# Editing a minibinder against a Marinobacter tail assembly chaperone

The target was a tail assembly chaperone from Marinobacter sp., or possibly one domain of it. The site was a mostly helical surface formed by several separate stretches of its chain.

Target sequence: MTDRDEAVSNVVEGIEEEEKRERGEEQIVTLSTGVELKVSSVPKNFLYAVTSKFERPKVPTYFNEGKGREEENPDDPDYQEALDQYIVEIANASNNVVLLRGTQIERIPEGFPGPDSKEWIEEMEALDLPMINNSRVRYLAWVKGMAAPLDEDITLLMEEIGRLTGVTEADVADAVDRFQR

Starting binder, 68 residues: SSILSKLIRALFQVLGPDEAKEIIDEVEKSGPSSSEEIFKEIIKILRKRGSPSDVAIALITFPYRLSL

Predicted starting complex, target first:
């Protein structure tokens, strides 16, 4: 490949990325650390697949002597706790999918360790964190622990990825107005 | 409130506009008087529907239960 061919390819790539940004297909999010992530939509099928990995608790039953039959008891406190724990598991898995499929590094501030930096890998080893040999696990751990350490960082990422999935703010505002006025 | 906006946005994100509006209609019929009652009604409806609504519950509640 000649230098001229490479330069043309770089210009075309830059034009394509700017056109995506103008269409609202990608957005840059600046986190509290100064790390900038490029965010994009996540296909709903990846999110829905998460539920297949966990077993939803079954509603317990009791014998209703007044009616002479078995009835469901969804207010059972053990069931409610199991359901809450199941939802926590779904939430963690869903957030991992959103972060892995919906974010990519745009820019890391000068002097800030990246997900593949020796400094970050040594910190993961010192903390006895698993899966440092898997680049996707390293990235995920790095986002959660280093790039986006505040709850507000994660919330910002989830909101912006959601905007890119085709949610209209007009629909949201209309729905909110129906409940408040 | 910003909490209600975030809740409703998550509904649209996960379920799409048609199903999200259906749920909002159902909640409105129950006549909730506060954002907390709206939240509780939405979660109640989603729990009855199962997957994929479990994903919607998870995404809606996760930012507000960040002490996981």
């Amino acid at each position: 490949m000649t230098d001229r061919d490479e330069a043309v390819s770089n210009v075309v790539e830059g034009i394509e990325e700017e056109e995506k940004r103008e269409r609202g297909e990608e957005q840059i999010v600046t986190l509290s650390t100064g790390v900038e992530l490029k965010v994009s939509s996540v296909p709903k099928n990846f999110l829905y697949a998460v539920t297949s990995k966990f077993e939803r608790p079954k509603v317990p039953t009791y014998f209703n002597e007044g009616k002479g039959r078995e009835e469901e008891n969804p207010d059972d406190p053990d069931y409610q706790e199991a359901l809450d724990q199941y939802i926590v598991e779904i939430a963690n898995a869903s957030n991992n999918v959103v972060l892995l499929r919906g974010t990519q590094i745009e820019r890391i501030p000068e002097g800030f360790p990246g997900p593949d930096s020796k400094e970050w890998i040594e910190e993961m080893e010192a903390l006895d964190l698993p899966m440092i040999n898997n680049s996707r696990v390293r990235y995920l751990a790095w986002v959660k622990g280093m790039a986006a350490p505040l709850d507000e960082d994660i919330t910002l990422l989830m909101e912006e990825i959601g905007r890119l999935t085709g949610v209209t703010e007009a629909d949201v505002a209309d729905a909110v107005d129906r409940f408040q006025r | 409130s910003s909490i209600l906006s975030k809740l409703i946005r998550a509904l649209f994100q996960v379920l799409g506009p048609d199903e999200a509006k259906e749920i909002i209609d159902e909640v409105e019929k129950s006549g909730p008087s506060s954002s907390e009652e709206i939240f509780k009604e939405i979660i109640k409806i989603l729990r009855k529907r199962g997957s994929p609504s479990d994903v919607a519950i998870a995404l809606i509640t996760f930012p507000y239960r960040l002490s996981l």

All structures and binding changes here were predicted by computation, not observed. Each trial was made on the incumbent, the best design so far. The first incumbent had no reliable placement on the target, so its contacts were unknown.

## Trial 1: Ile8Val

This edit shortened binder Ile8 in helix 1, whose partners were undefined. According to the model, it likely had no effect on binding. Val8 did settle against target Val172, Val176 and Phe179, a hydrophobic patch that probably suited either side chain. The edit was not kept.

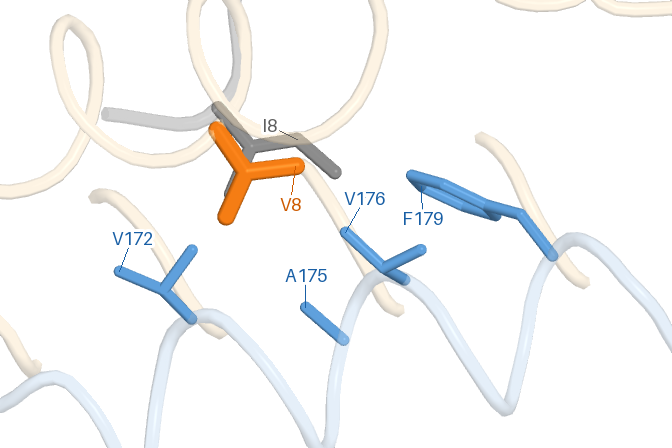
Ile8Val near target Val172, Val176 and Phe179, with the old side chain gray, the new one orange and target residues blue. Only one of the repeated predictions is pictured each time, with dashes for its possible hydrogen bonds; only those that persist from model to model count as bonds in the text.

## Trial 2: Ile24Glu

Binder Ile24 in helix 2, also without known contacts, became acidic. This left the predicted hold looser than the incumbent's. No dependable pose emerged, though losing a hydrophobic side chain was a plausible cause.

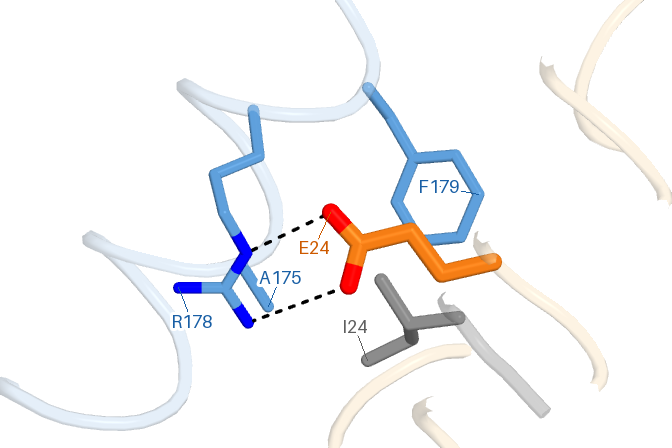
Ile24Glu with target Ala175, Arg178 and Phe179.

## Trial 3: Ile8Glu

Binder Ile8, still unplaced, was next given a charge. Modelled binding worsened, and the pose stayed uncertain. If this position faced the patch seen with valine, burying a carboxylate there would have been costly.

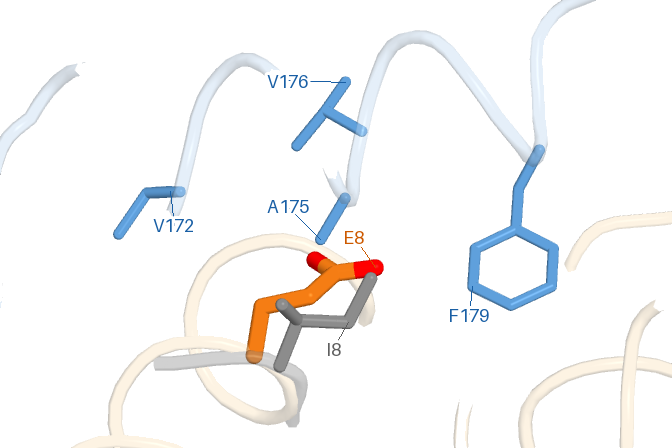
Ile8Glu with target Val172, Val176 and Phe179.

## Trial 4: Gly16Ala

Binder Gly16, a loop residue with no established partner, gained a methyl group. The model suggested no real change in binding. Ala16 only grazed target Lys44, probably too lightly to matter.

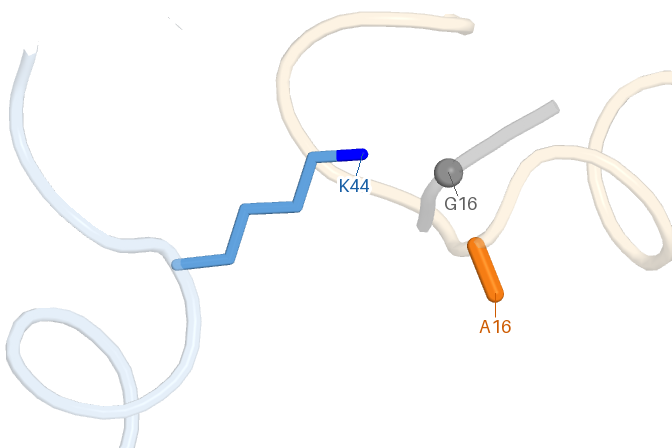
Gly16Ala beside target Lys44.

## Trial 5: Gln13Arg + Glu28Pro + Leu66Ile

These edits fell in binder helices 1, 2 and 4, at positions without defined contacts. Together they left the predicted hold as it was. The placement remained unresolved, so their separate effects could not be read.

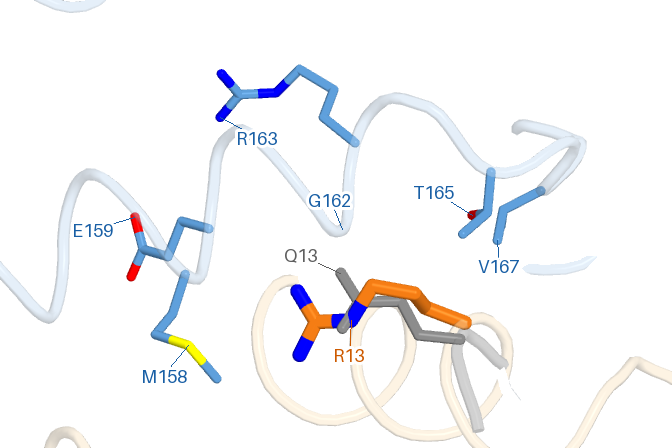
Gln13Arg near target Met158, Glu159, Gly162 and Arg163.

## Trial 6: Arg47Gln

Binder Arg47 in helix 3, with no known partner, lost its charge. Computed binding held steady, with no trustworthy contacts to interpret.

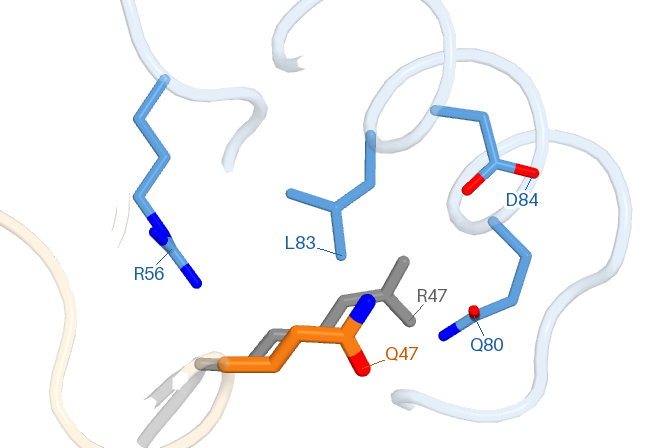
Arg47Gln with target Arg56, Gln80, Leu83 and Asp84.

## Trial 7: Phe12Tyr

A hydroxyl was added to binder Phe12 in helix 1, whose contacts were unresolved. By the model's account, binding was likely unaffected. Tyr12 could not be placed reliably either.

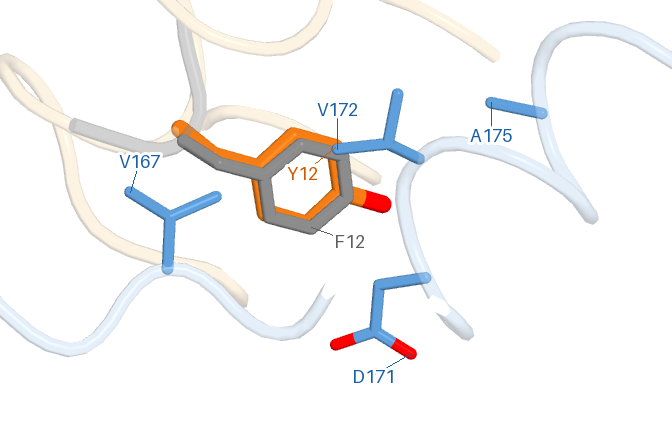
Phe12Tyr with target Val167, Asp171, Val172 and Ala175.

## Trial 8: Pro17Lys

Binder Pro17, at the start of helix 2 and without assigned contacts, became a flexible, positive residue. The expected hold stayed about the same, and the pose remained uncertain. The starting design was still the incumbent.

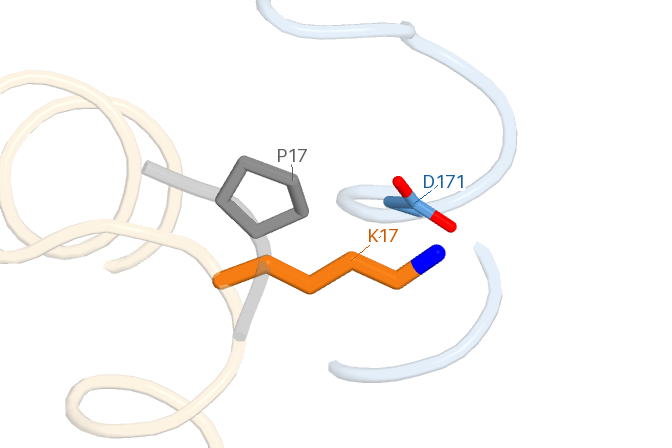
Pro17Lys near target Asp171.

## Trial 9: Pro63Leu

Binder Pro63 sat within helix 4, with no identifiable partner. With leucine there, predicted binding improved greatly. The binder now had a defined pose, with Leu63 resting on target Met158. Proline lacks the backbone NH needed for helical hydrogen bonding, so leucine probably both steadied the helix and supplied a hydrophobic contact. This design became the incumbent.

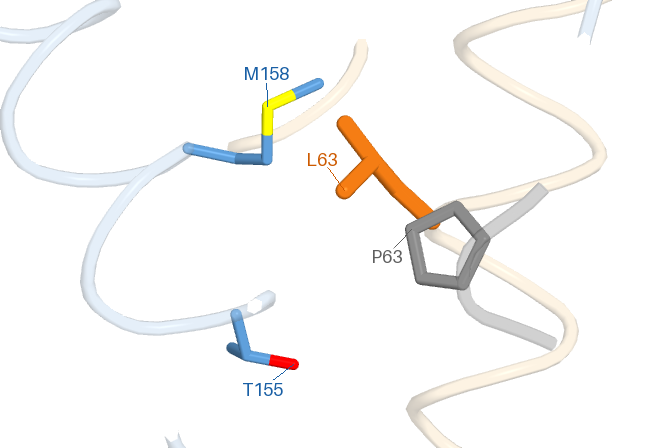
Pro63Leu with target Thr155 and Met158.

## Trial 10: Ala58Ile

Binder Ala58 in helix 4 lay against target Ile90 and Ala91. The model indicated that isoleucine likely diminished binding severely. The defined pose was lost, suggesting that the helix sat too close to the target for a bulky, branched side chain.

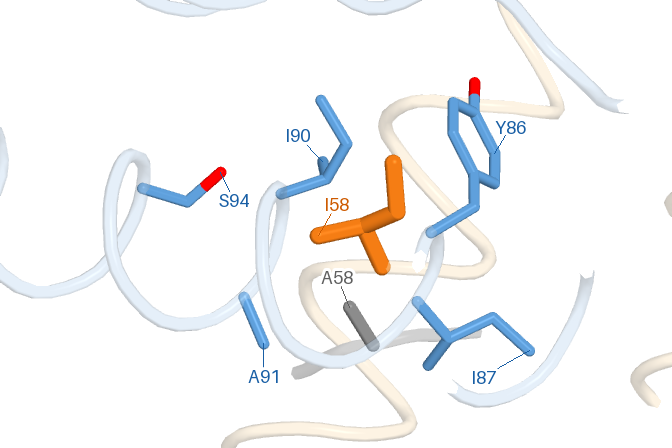
Ala58Ile with target Ile87, Ile90, Ala91 and Ser94.

## Trial 11: Arg9Asp

Binder Arg9 in helix 1 touched target Glu159 and Val172 and formed a salt bridge with Glu169. Reversing its charge loosened the predicted hold. Asp9 paired with target Arg163 but lay near the like-charged Glu159. The new bridge apparently could not offset that repulsion and the lost contacts.

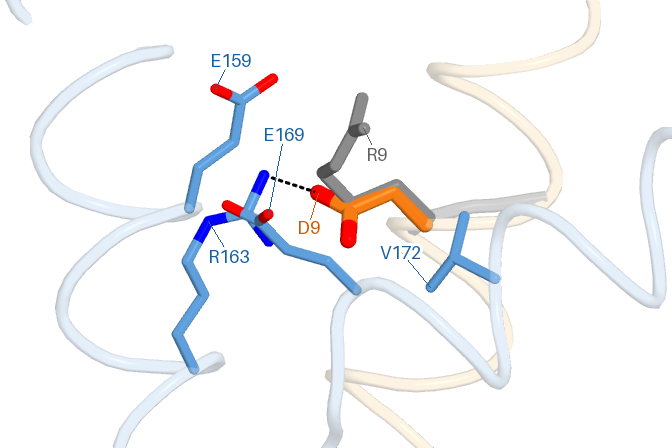
Arg9Asp with target Glu159, Arg163, Glu169 and Val172.

## Trial 12: Val27Ile

Binder Val27 in helix 2, which met target Phe179, was enlarged by one carbon. Modelled binding worsened. Ile27 still met Phe179, while binder Pro32 lost that ring and binder Gln13 reached target Val167. The extra bulk may have disturbed an already snug fit.

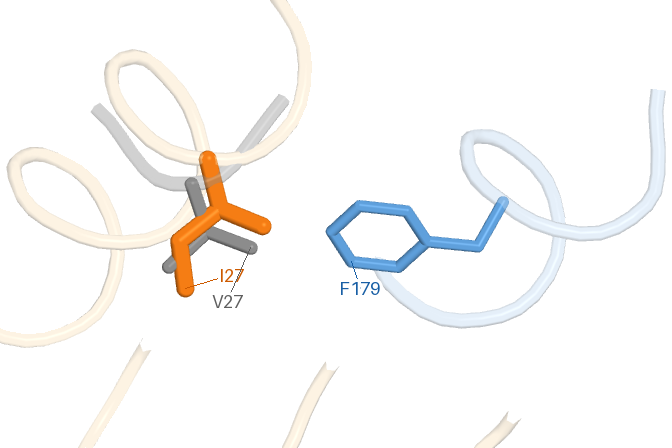
Val27Ile beside target Phe179.

## Trial 13: Gln13Ile

Binder Gln13 in helix 1 rested on target Glu159 and Gly162. From what the model said, isoleucine likely enhanced binding. Ile13 kept both contacts and added target Met158, while binder Pro17 gained target Gly166. A nonpolar side chain probably suited the methionine and the surface exposed by Gly162 better than an amide did. The edit was carried forward.

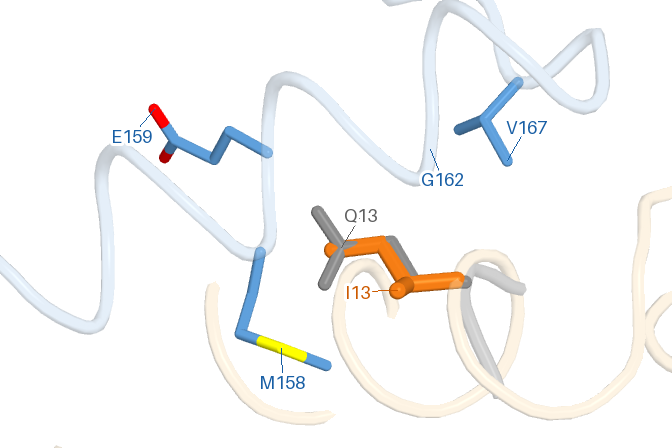
Gln13Ile with target Met158, Glu159, Gly162 and Val167.

## Trial 14: Ile23Val + Ile24Val + Pro52Glu

In binder helix 2, Ile23 had no persistent target contact and Ile24 touched target Phe179. Binder Pro52, early in helix 4, leaned on target Tyr48. The combination left the predicted hold tighter and became the incumbent.

Val23 stayed off the target, Val24 contacted Ala175, Arg178 and Phe179, and Glu52 only brushed Tyr48. Binder Glu28 lost contact with Phe179. A smaller but still hydrophobic residue at 24 may have let helix 2 sit closer, although no single edit could be credited.

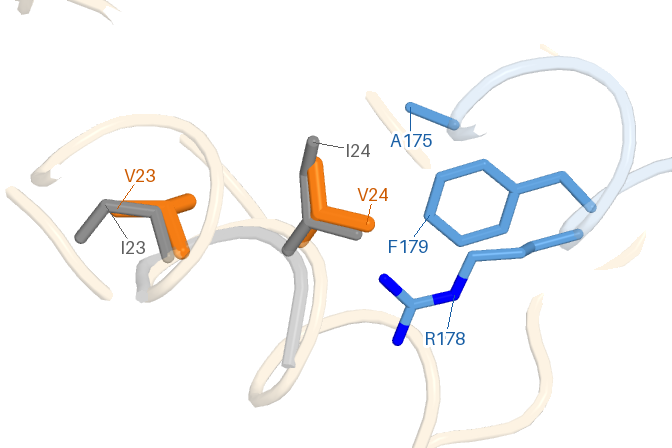
Ile24Val and Ile23Val with target Ala175, Arg178 and Phe179.

## Trial 15: Val14Leu + Glu28Asp + Ser51Pro

Binder Val14 in helix 1 made no lasting target contact. Glu28 in helix 2 packed and paired with target Arg178, and Ser51 in helix 4 touched target Arg56. With all three edited, computed binding worsened sharply.

Leu14 made a backbone hydrogen bond to target Lys44, Asp28 kept the salt bridge and added Phe179, and Pro51 stayed on Arg56. Elsewhere, binder Leu4 gained target Phe179 and binder Arg9 paired with Glu159. However, binder Ile13 left target Met158 and Glu159 for Val167, which binder Pro17 lost. Helix 1 seemed to have shifted unfavorably.

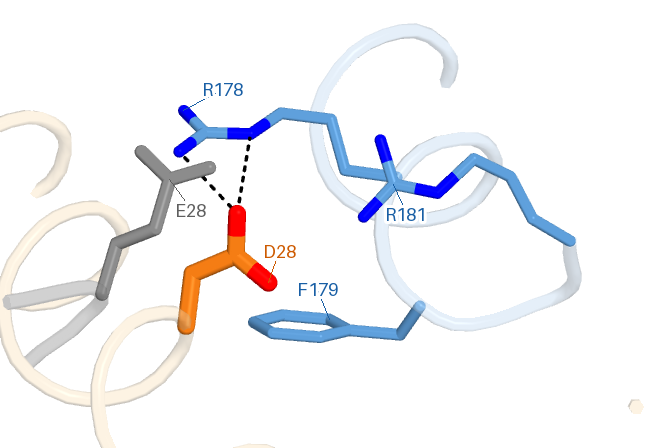
Glu28Asp with target Arg178, Phe179 and Arg181.

## Trial 16: Val55Leu

Binder Val55 in helix 4 sat against target Leu47. The model indicated that leucine likely diminished binding. Leu55 met target Tyr48 instead, binder Asp54 and Ile57 gained target Ile87, and binder Arg9 paired with Glu159, but binder Pro17 lost target Val167. The longer side chain may have nudged the binder into a poorer fit despite the added contacts.

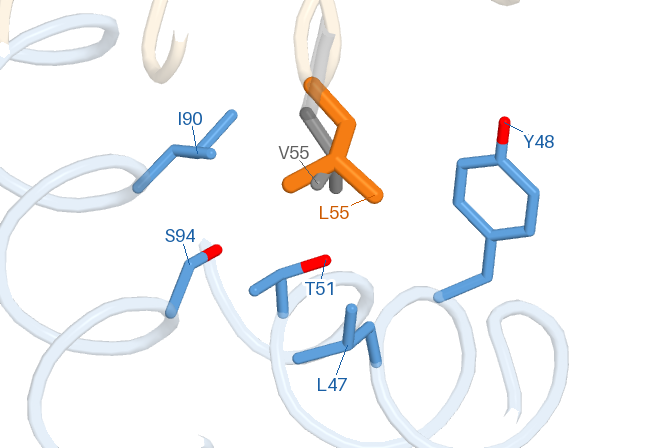
Val55Leu with target Leu47, Tyr48 and Thr51.

## Trial 17: Val14Leu

Binder Val14, which had no stable target partner, was now edited alone. This left the predicted hold much looser. Leu14 only skimmed target Lys44 and Tyr48, while binder Leu4 and Lys6 gained target Phe179 and Thr155, respectively. Binder Ile13 again traded Met158 and Glu159 for Val167, and Pro17 again lost Val167.

This edit alone thus reproduced the large predicted loss of trial 15, probably by displacing helix 1. Whether Glu28Asp and Ser51Pro were harmless remained unknown.

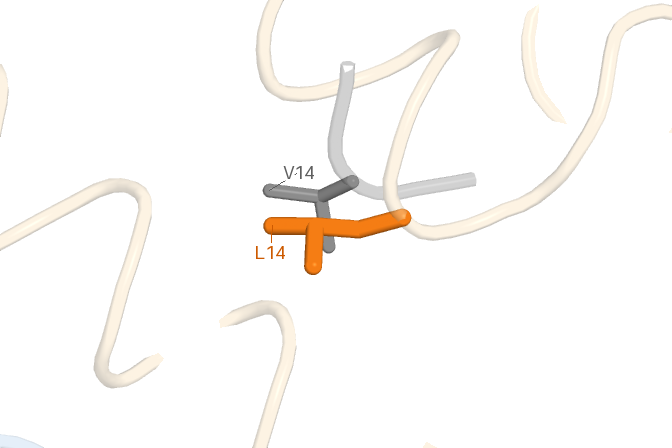
Val14Leu, with no target residue close enough to be drawn.

## The resulting design

The best design came from trial 14 and carried Gln13Ile + Ile23Val + Ile24Val + Pro52Glu + Pro63Leu. Its interface was confidently modelled, and it was predicted to bind far better than the start.

Final binder: SSILSKLIRALFIVLGPDEAKEVVDEVEKSGPSSSEEIFKEIIKILRKRGSESDVAIALITFLYRLSL

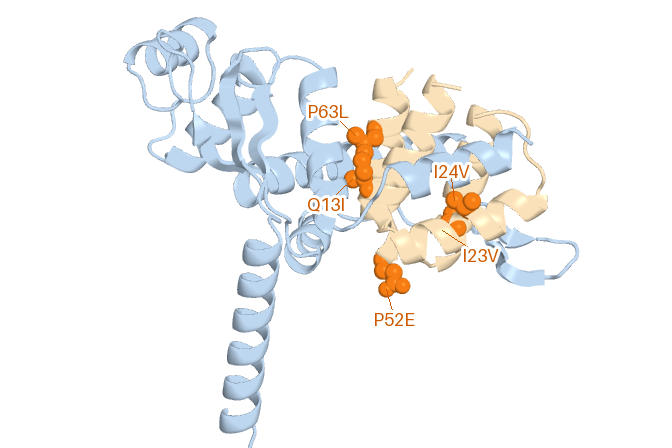
The whole final complex, with the target pale blue, the binder pale orange and side chains that differ from the start as orange spheres.

## What the predictions favored for this target

The predictions favored a close-fitting hydrophobic face. Binder Leu4, Ile8, Phe12, Val24, Val27 and Ile38 covered the patch around target Val172, Ala175, Val176 and Phe179. Nonpolar Ile13 and Leu63 shared target Met158, with Phe62 and Leu66 on target Ile154. Further along helix 4, compact Val55 met target Leu47, and small Ala58 fitted against Ile87, Ile90 and Ala91.

Complementary charges bordered that face. Binder Arg9 paired with target Glu169, Lys21 with Asp171, Asp25 and Glu28 with Arg178, and Asp54 with Arg56. Of these, only position 9 was tested alone.

The predictions argued against proline at binder position 63, acidic residues at 8, 9 and 24, and extra bulk at 14, 27, 55 and 58. Even one added carbon could weaken predicted binding, including at a position with no steady target contact.